Shaping a minibinder against a ChlI/MoxR AAA lid domain

An arginine, long and positively charged, stands at the edge of a patch of nonpolar side chains on the target, the ChlI/MoxR AAA lid domain-containing protein of a Planctomycetaceae bacterium. An 89-residue helical minibinder is modelled against this site. All structures here are computed, and every verdict on binding is a forecast drawn from the modelled interface, not a measurement.

Target sequence, possibly one domain of the protein: MVKDILVEPQLLEYIAKIIVNTRENQFLYLGASPRASLALLTASKAFAAIRGRDFVTPEDIKEASYAVLRHRVMVSPEREMEGLTADEIIKQILETIEIPR

Starting binder: SNREKKIMKKIKKLIKRVKKLQKKVKKQLKDKKLSKRKRQILKFLLKESKETMKSLKKAAKTKDDRGLKDNTQALKILIKAIKIILDDV

Computed backbone of the complex, before any changes:
């Protein structure tokens, strides 16, 4: 039933940059986390599969980032007072990372 | 089969590569000049790589083909993430 979903090496690097940048972001706190790399990878493959593809795209990874990270980060008190959500900060992080081509 | 042996050989090479990188991370964590933020990120990545390698070995024992592929790719992601931090040190 589940087919092999292709993830090009450049997209593995894209996921790695997301992990690093979310950890480097001073406005997010990460709690004790399940395996972020596996979670992002498998969620990205699930989005691709749902959409009838046997390969992952950058858009699958972006959607997976919200789905996976939203519940694993806490917004800093400063940003929370400004009304910013985890999703908005995740969006900013994703916008700073160059999509590999 | 020859295909299974080839896959296991690639996994063994990957494990060796990850272990070598883990030693470099442990060495960096002993460097008192390392920033607090980079120390926290390296500790996180080290922990993630250990857990992912454990899952990879379990998938190999149980012949879980999907687990083998997913955990192999997850380790490659972690190698890239560790290298990003180490190159910045």
């Amino acid at each position: 039933m589940v087919k092999d979903i292709l993830v090009e090496p450049q997209l593995l690097e894209y996921i790695a940059k997301i992990i690093v940048n979310t950890r480097e972001n001073q406005f997010l706190y990460l709690g004790a986390s399940p395996r972020a790399s596996l979670a992002l990878l498998t969620a990205s493959k699930a989005f691709a599969a749902i959409r009838g593809r046997d390969f992952v795209t950058p858009e699958d990874i972006k959607e997976a980032s919200y789905a996976v990270l939203r519940h694993r980060v806490m917004v800093s008190p400063e940003r929370e007072m400004e009304g910013l959500t985890a999703d908005e900060i995740i969006k900013q992080i994703l916008e700073t990372i160059e999509i590999p081509r | 089969s020859n295909r299974e042996k080839k896959i296991m050989k690639k996994i063994k090479k990957l494990i060796k590569r990850v272990k070598k990188l883990q030693k470099k991370v442990k060495k960096q964590l002993k460097d008192k000049k390392l920033s607090k933020r980079k120390r926290q990120i390296l500790k996180f990545l080290l922990k993630e790589s250990k857990e992912t390698m454990k899952s990879l070995k379990k998938a190999a024992k149980t012949k879980d083909d999907r687990g083998l592929k997913d955990n192999t790719q997850a380790l490659k992601i972690l190698i890239k993430a560790i290298k990003i931090i180490l190159d910045d040190v």

That arginine is the target's Arg23. The binder's second helix runs past it toward the target's Pro34 and Arg35, while its third helix lies across the target's Leu12, Ala16, Val20, Leu38 and Leu41. Each step is compared with the reference, the best design so far. Changed residues always belong to the binder, and the residues they touch belong to the target.

Step 1 changes Leu45 to Ile and Lys69 to Asn. Leu45 grazes Ile19, and Lys69 forms a salt bridge with Asp4. The pair is predicted to be neutral, so the reference stays. Ile45 makes no lasting contact, and Asn69 only brushes the target's Lys45. New hydrogen bonds from the binder's Glu48 to Ser37 may offset the lost bridge.

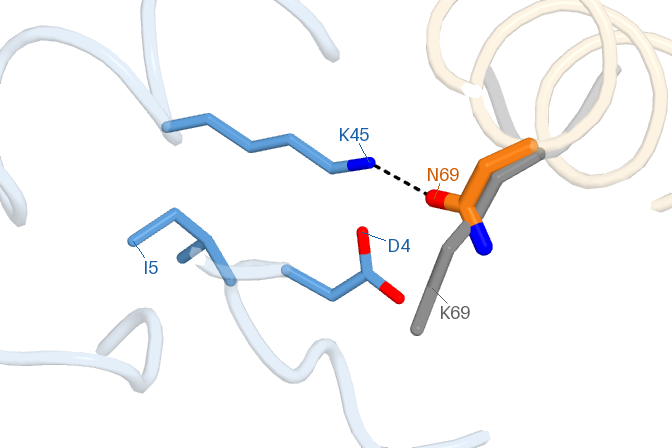
Lys69 to Asn near the target's Asp4, Ile5 and Lys45, with the old side chain gray, the new one orange and target residues blue. These views use one predicted model apiece and draw its polar contacts as dashes; the text follows the consensus of the predictions, so the two can differ.

Step 2 changes Arg37 to Lys and Ala74 to Tyr. Arg37 hydrogen-bonds to the backbone of Glu24 and rests against Glu24 and Gln26, while Ala74 sits on Ser37 and Leu38. The variant ranks far worse and is dropped. The model cannot place it reliably, leaving no contacts to interpret. Lysine offers fewer hydrogen-bond donors than arginine, but either change could be responsible.

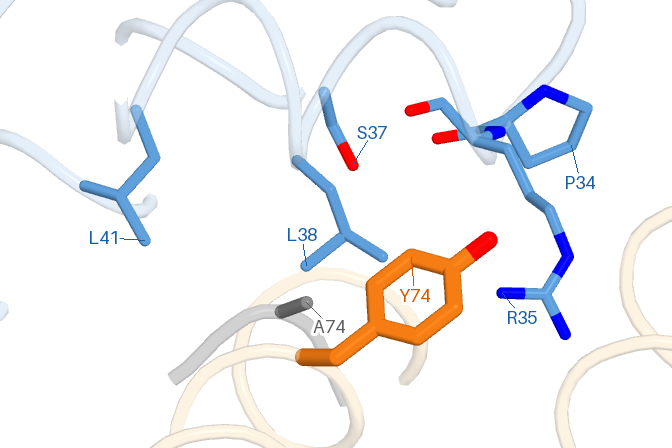
Ala74 to Tyr beside the target's Ser37, Leu38 and Leu41.

Step 3 changes Gln73 to Tyr and Ile84 to Leu. Gln73 lies against Leu41 and hydrogen-bonds to the target's Lys45; Ile84 covers Ala16, Lys17 and Val20. Together they are predicted to impair binding severely, and neither is kept. Tyr73 reaches Leu12 and the backbone of Val7 but gives up the bond to Lys45, and Leu84 loses Val20. The new contacts apparently cannot replace the old.

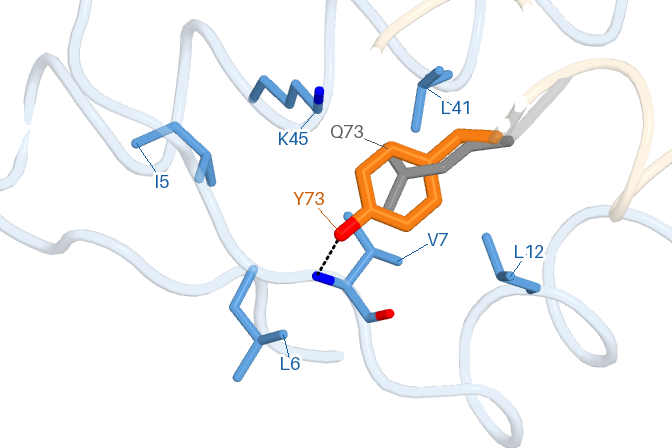
Gln73 to Tyr among the target's Val7, Leu12, Leu41 and Lys45.

Step 4 starts from the same contacts, changing Gln73 to Leu and Ile84 to Lys. By the model, this design is much less likely to bind, and it is discarded. No dependable pose emerges. Plausibly, leucine's inability to hydrogen-bond to Lys45 and a positive charge placed beside Lys17 both count against it.

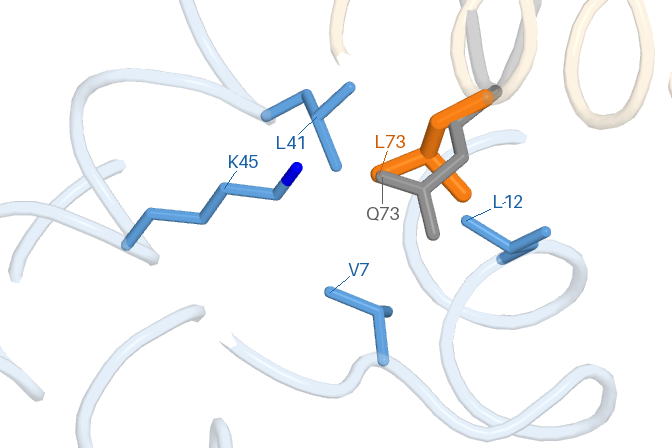
Gln73 to Leu, laid onto the reference pose, near the target's Leu12, Leu41 and Lys45.

Step 5 changes Phe44 to Glu and Thr52 to Gly. Phe44 leans on Arg23, and Thr52 just reaches Arg35 and Ser37. The result ranks better and becomes the reference. Glu44 only skims Arg23 and Leu30, and Gly52 has no stable contact. Elsewhere, the binder's Glu48 gains a salt bridge with Arg23, its Lys80 gains one with Glu13, and its Arg37 moves its backbone bond from Glu24 to Arg23. Extra negative charge near Arg23 may help, as may a small resettling of the helix.

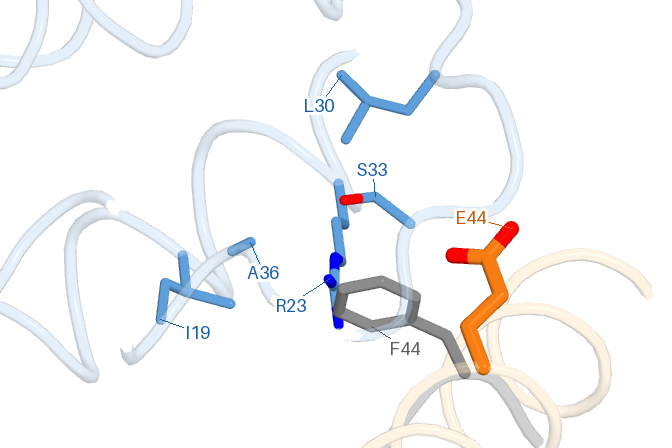
Phe44 to Glu near the target's Arg23 and Leu30.

Step 6 changes Glu44 to Met and Lys80 to Leu. Glu44 has only its light contacts, while Lys80 lies over Leu12 and Glu13, pairing with the latter's charge. The ranking hardly moves, and the reference holds. Met44 settles against Arg23, and Leu80 covers the same residues as lysine without the salt bridge. Nonpolar contact may roughly repay the lost charges.

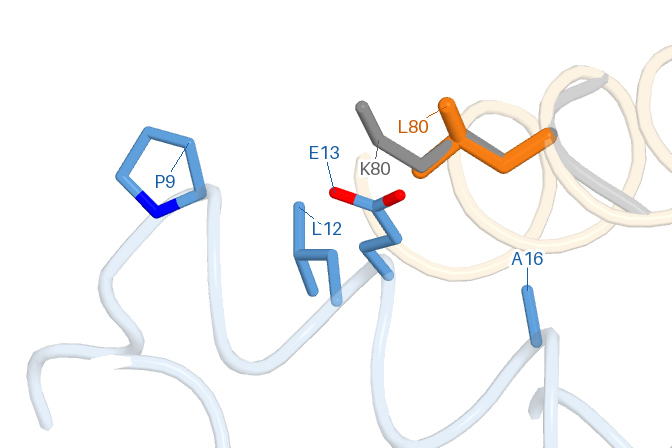
Lys80 to Leu over the target's Leu12 and Glu13.

Step 7 changes Leu45 to Tyr and Lys76 to Arg. Leu45 is in faint contact with Ile19 and Arg23, and Lys76 rests on Leu12. The predicted effect is neutral, so neither carries forward. Tyr45 reaches Pro34 and Arg76 keeps Leu12, but the binder's Glu48 loses its bridge to Arg23 and its Ser55 loses a hydrogen bond to Arg35. Gains and losses seem to cancel.

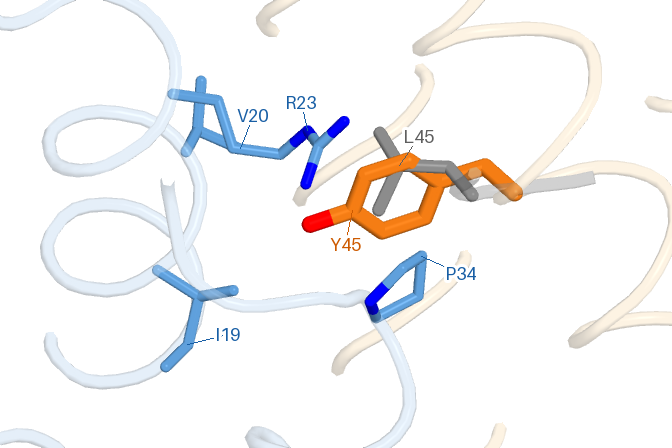
Leu45 to Tyr near the target's Ile19, Arg23 and Pro34.

Step 8 changes only Lys80 to Phe, at the position that lies on Leu12 and bridges to Glu13. This is predicted to be beneficial, and the design becomes the reference. Phe80 lies across both residues, and the binder's Gln73 now touches Leu12 too. With a single change, the credit is clear. A broad, rigid ring probably shields Leu12 and the carbon stem of Glu13 well enough to outweigh a surface salt bridge, which competes with water.

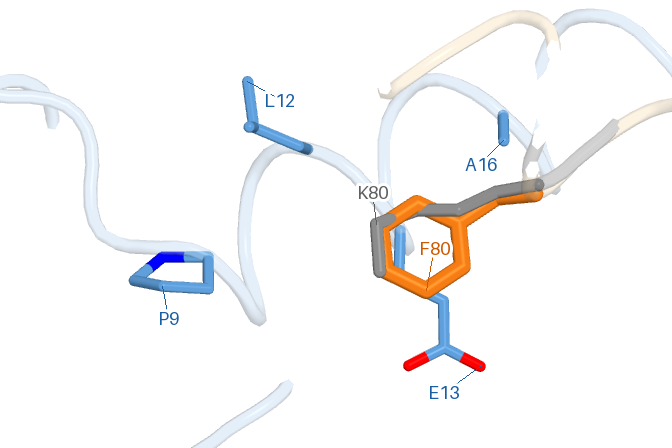
Lys80 to Phe beside the target's Pro9, Leu12, Glu13 and Ala16.

Step 9 changes Asp70 to Asn and Ala74 to Tyr. Asp70 forms a salt bridge with the target's Lys45, and Ala74 touches Ser37 and Leu38. The model finds this design more likely to bind, making it the reference. Asn70 holds Lys45 through a hydrogen bond, and Tyr74 lies on Leu38, perhaps burying more of it. The binder's Glu44 and Leu45 now meet Pro34, and its Arg37 bonds to the backbone of Leu28, though its Glu48 leaves Arg23. Neither change can claim the gain alone. Since tyrosine fits here, suspicion for step 2 shifts toward Lys37, although the surrounding sequence differs.

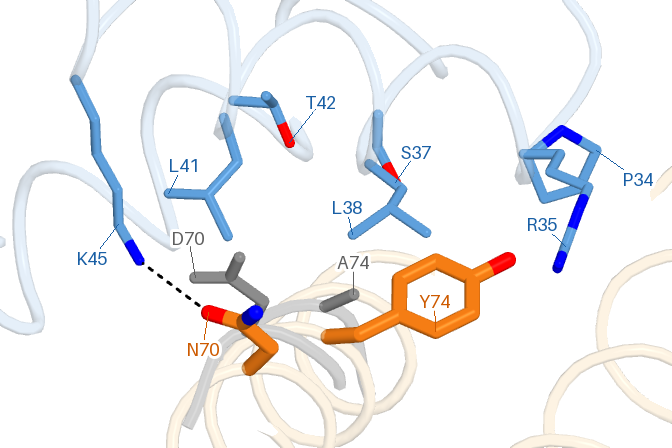
Ala74 to Tyr and Asp70 to Asn near the target's Ser37, Leu38 and Lys45.

Step 10 changes Glu44 to Leu and Phe80 to Val. In the current reference, Glu44 bridges to Arg23 and touches Pro34, while Phe80 covers Leu12 and Glu13. The variant ranks far worse and is set aside. Leu44 keeps only Pro34, and Val80 touches Glu13 and Ala16 but no longer Leu12. The lost charge pair and the shorter side chain at 80 may both contribute.

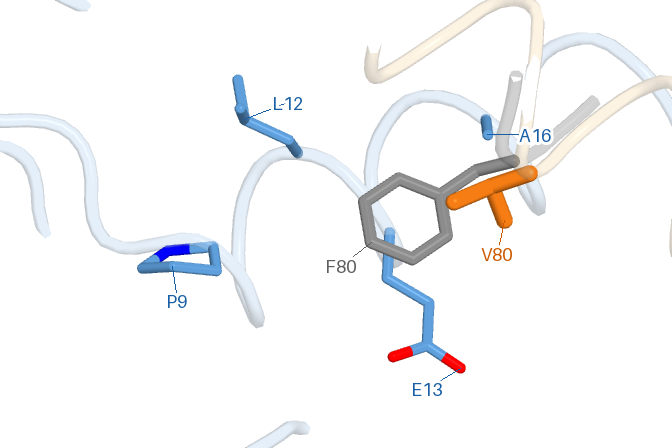
Phe80 to Val near the target's Leu12, Glu13 and Ala16.

Step 11 changes Ile77 to Asp. Ile77 nestles among Leu12, Ile15, Ala16 and Leu41. The change is predicted to be strongly deleterious and is rejected. The model finds no trustworthy arrangement for the complex. Aspartate would presumably have to shed its water in a nonpolar hollow that offers no opposite charge in return.

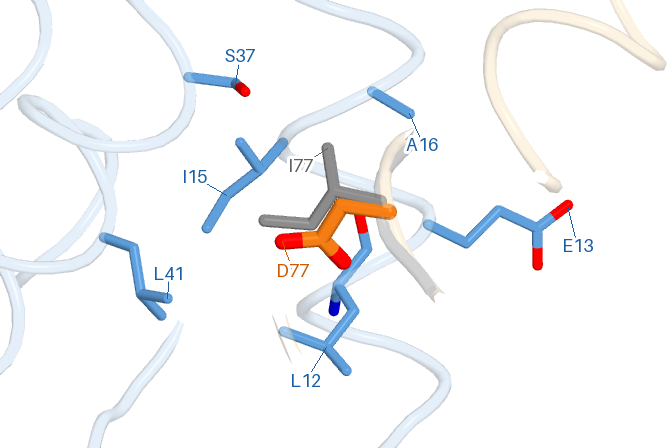
Ile77 to Asp, laid onto the reference pose, among the target's Leu12, Ile15, Ala16 and Leu41.

Step 12 changes Lys69 to Asn on its own, where lysine pairs with Asp4. The design ranks level with the reference, which remains. Asn69 touches Asp4 and hydrogen-bonds to the target's Lys45, while the binder's Arg37 loses backbone bonds to Asn25 and Leu28. As in step 1, the salt bridge appears replaceable.

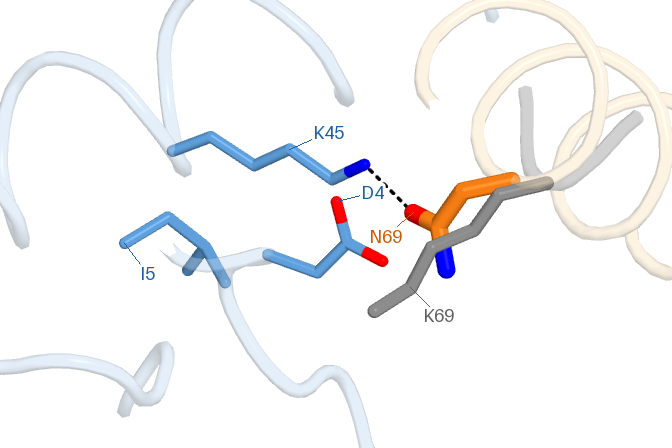
Lys69 to Asn near the target's Asp4 and Lys45.

Step 13 changes Leu45 to Ile, where leucine now rests on Pro34. Predicted binding is essentially unchanged, and leucine stays. Ile45 makes the same contact, suggesting that this spot cares little about how a nonpolar side chain branches.

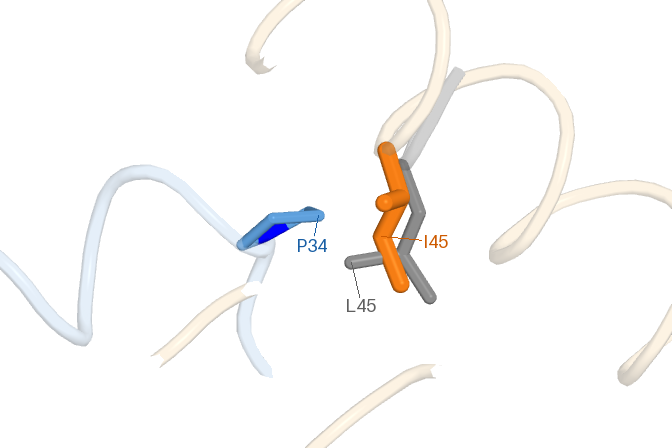
Leu45 to Ile beside the target's Pro34.

Step 14 changes Gln73 to Leu and Phe80 to Lys. Gln73 touches Leu12 and Leu41 and bonds to the target's Lys45; Phe80 spans Leu12 and Glu13. This pair ranks worse and is not adopted. Leu73 keeps both leucines but loses the hydrogen bond, Lys80 touches the same residues as the ring did, and the binder's Ile77 slips off Leu41. Undoing step 8 could explain the decline, so the separate cost of Leu73 is unknown.

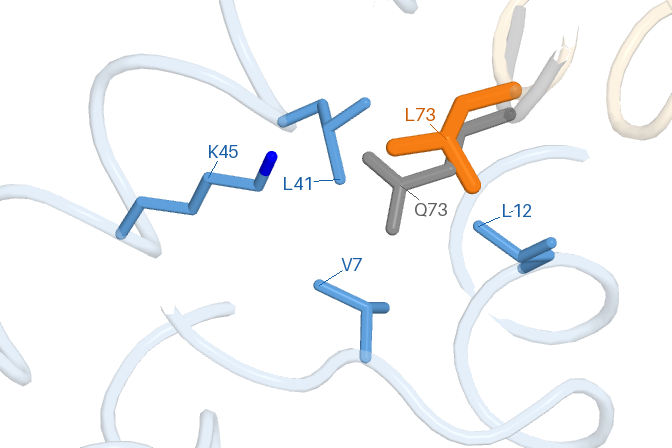
Gln73 to Leu among the target's Leu12, Leu41 and Lys45.

Step 15 changes Glu44 to Ile and Phe80 to Arg. Glu44 engages Arg23 and Pro34, and Phe80 lies on Leu12 and Glu13. The changes are predicted to impair binding greatly, so the reference stands. Ile44 retains just Pro34, and Arg80 touches both of the ring's partners without bridging to Glu13. The pose shifts, and the binder's Lys69 parts from Asp4. As in step 10, losing the acid and the ring together seems costly.

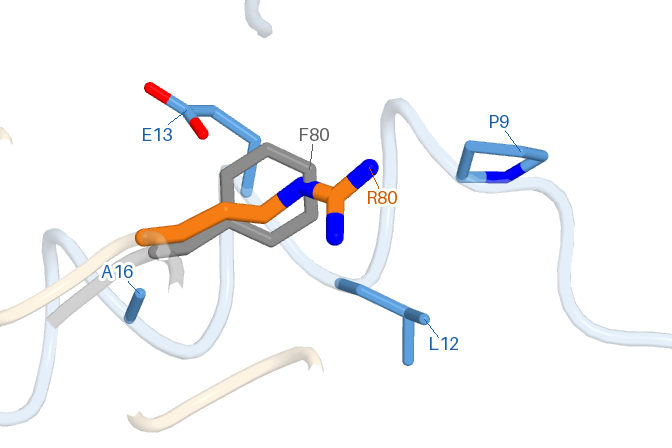
Phe80 to Arg over the target's Leu12 and Glu13.

Step 16 changes Tyr74 to Glu and Phe80 to Asn. Tyr74 rests on Leu38, and Phe80 on Leu12 and Glu13. The model makes this variant far less likely to bind, and it is dropped. Glu74 still touches Leu38, but Asn80 reaches only Glu13. Polar groups probably cover these leucines poorly, and a new bridge from the binder's Glu51 to Arg35 does not make up for it.

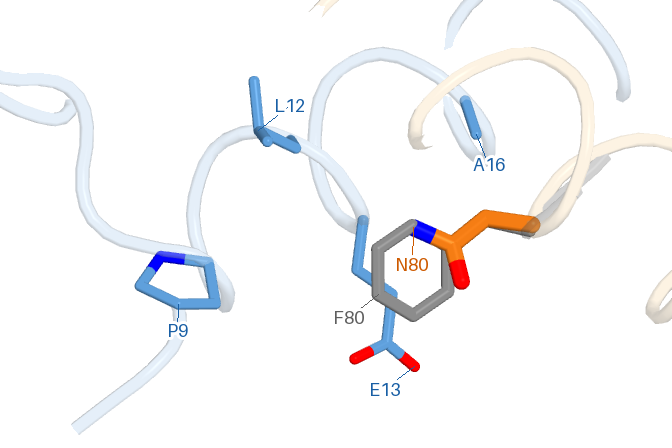
Phe80 to Asn near the target's Leu12 and Glu13.

The best design overall comes from step 9. It carries Phe44 to Glu, Thr52 to Gly, Asp70 to Asn, Ala74 to Tyr and Lys80 to Phe, and ranks far better than the start, with a confidently predicted interface.

Final binder: SNREKKIMKKIKKLIKRVKKLQKKVKKQLKDKKLSKRKRQILKELLKESKEGMKSLKKAAKTKDDRGLKNNTQYLKILIFAIKIILDDV

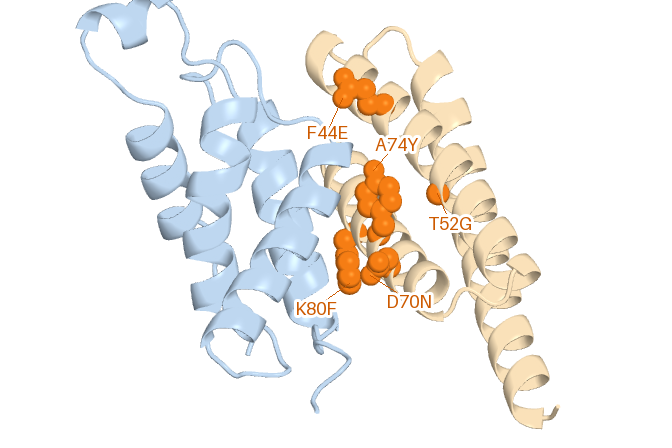
The whole final complex, with the target pale blue, the binder pale orange and side chains that differ from the start as orange spheres.

The predictions favor a nonpolar core on the binder's third helix: Ile77 in the hollow formed by the target's Leu12, Ile15, Ala16 and Leu41, and an aromatic ring at 80 over Leu12 and Glu13. Single changes support both. Paired changes point, less firmly, to Ile84 against Val20, Tyr74 on Leu38, and hydrogen-bonding side chains at 70 and 73 facing the target's Lys45. On the second helix they favor an acid at 44 near Arg23, and Arg37 reaching the target's backbone. Binder positions 45, 69 and 76 accept the substitutions tried. The model argues against a charge at 77, and against trading the ring at 80 for a small or charged side chain, especially while also removing the acid at 44.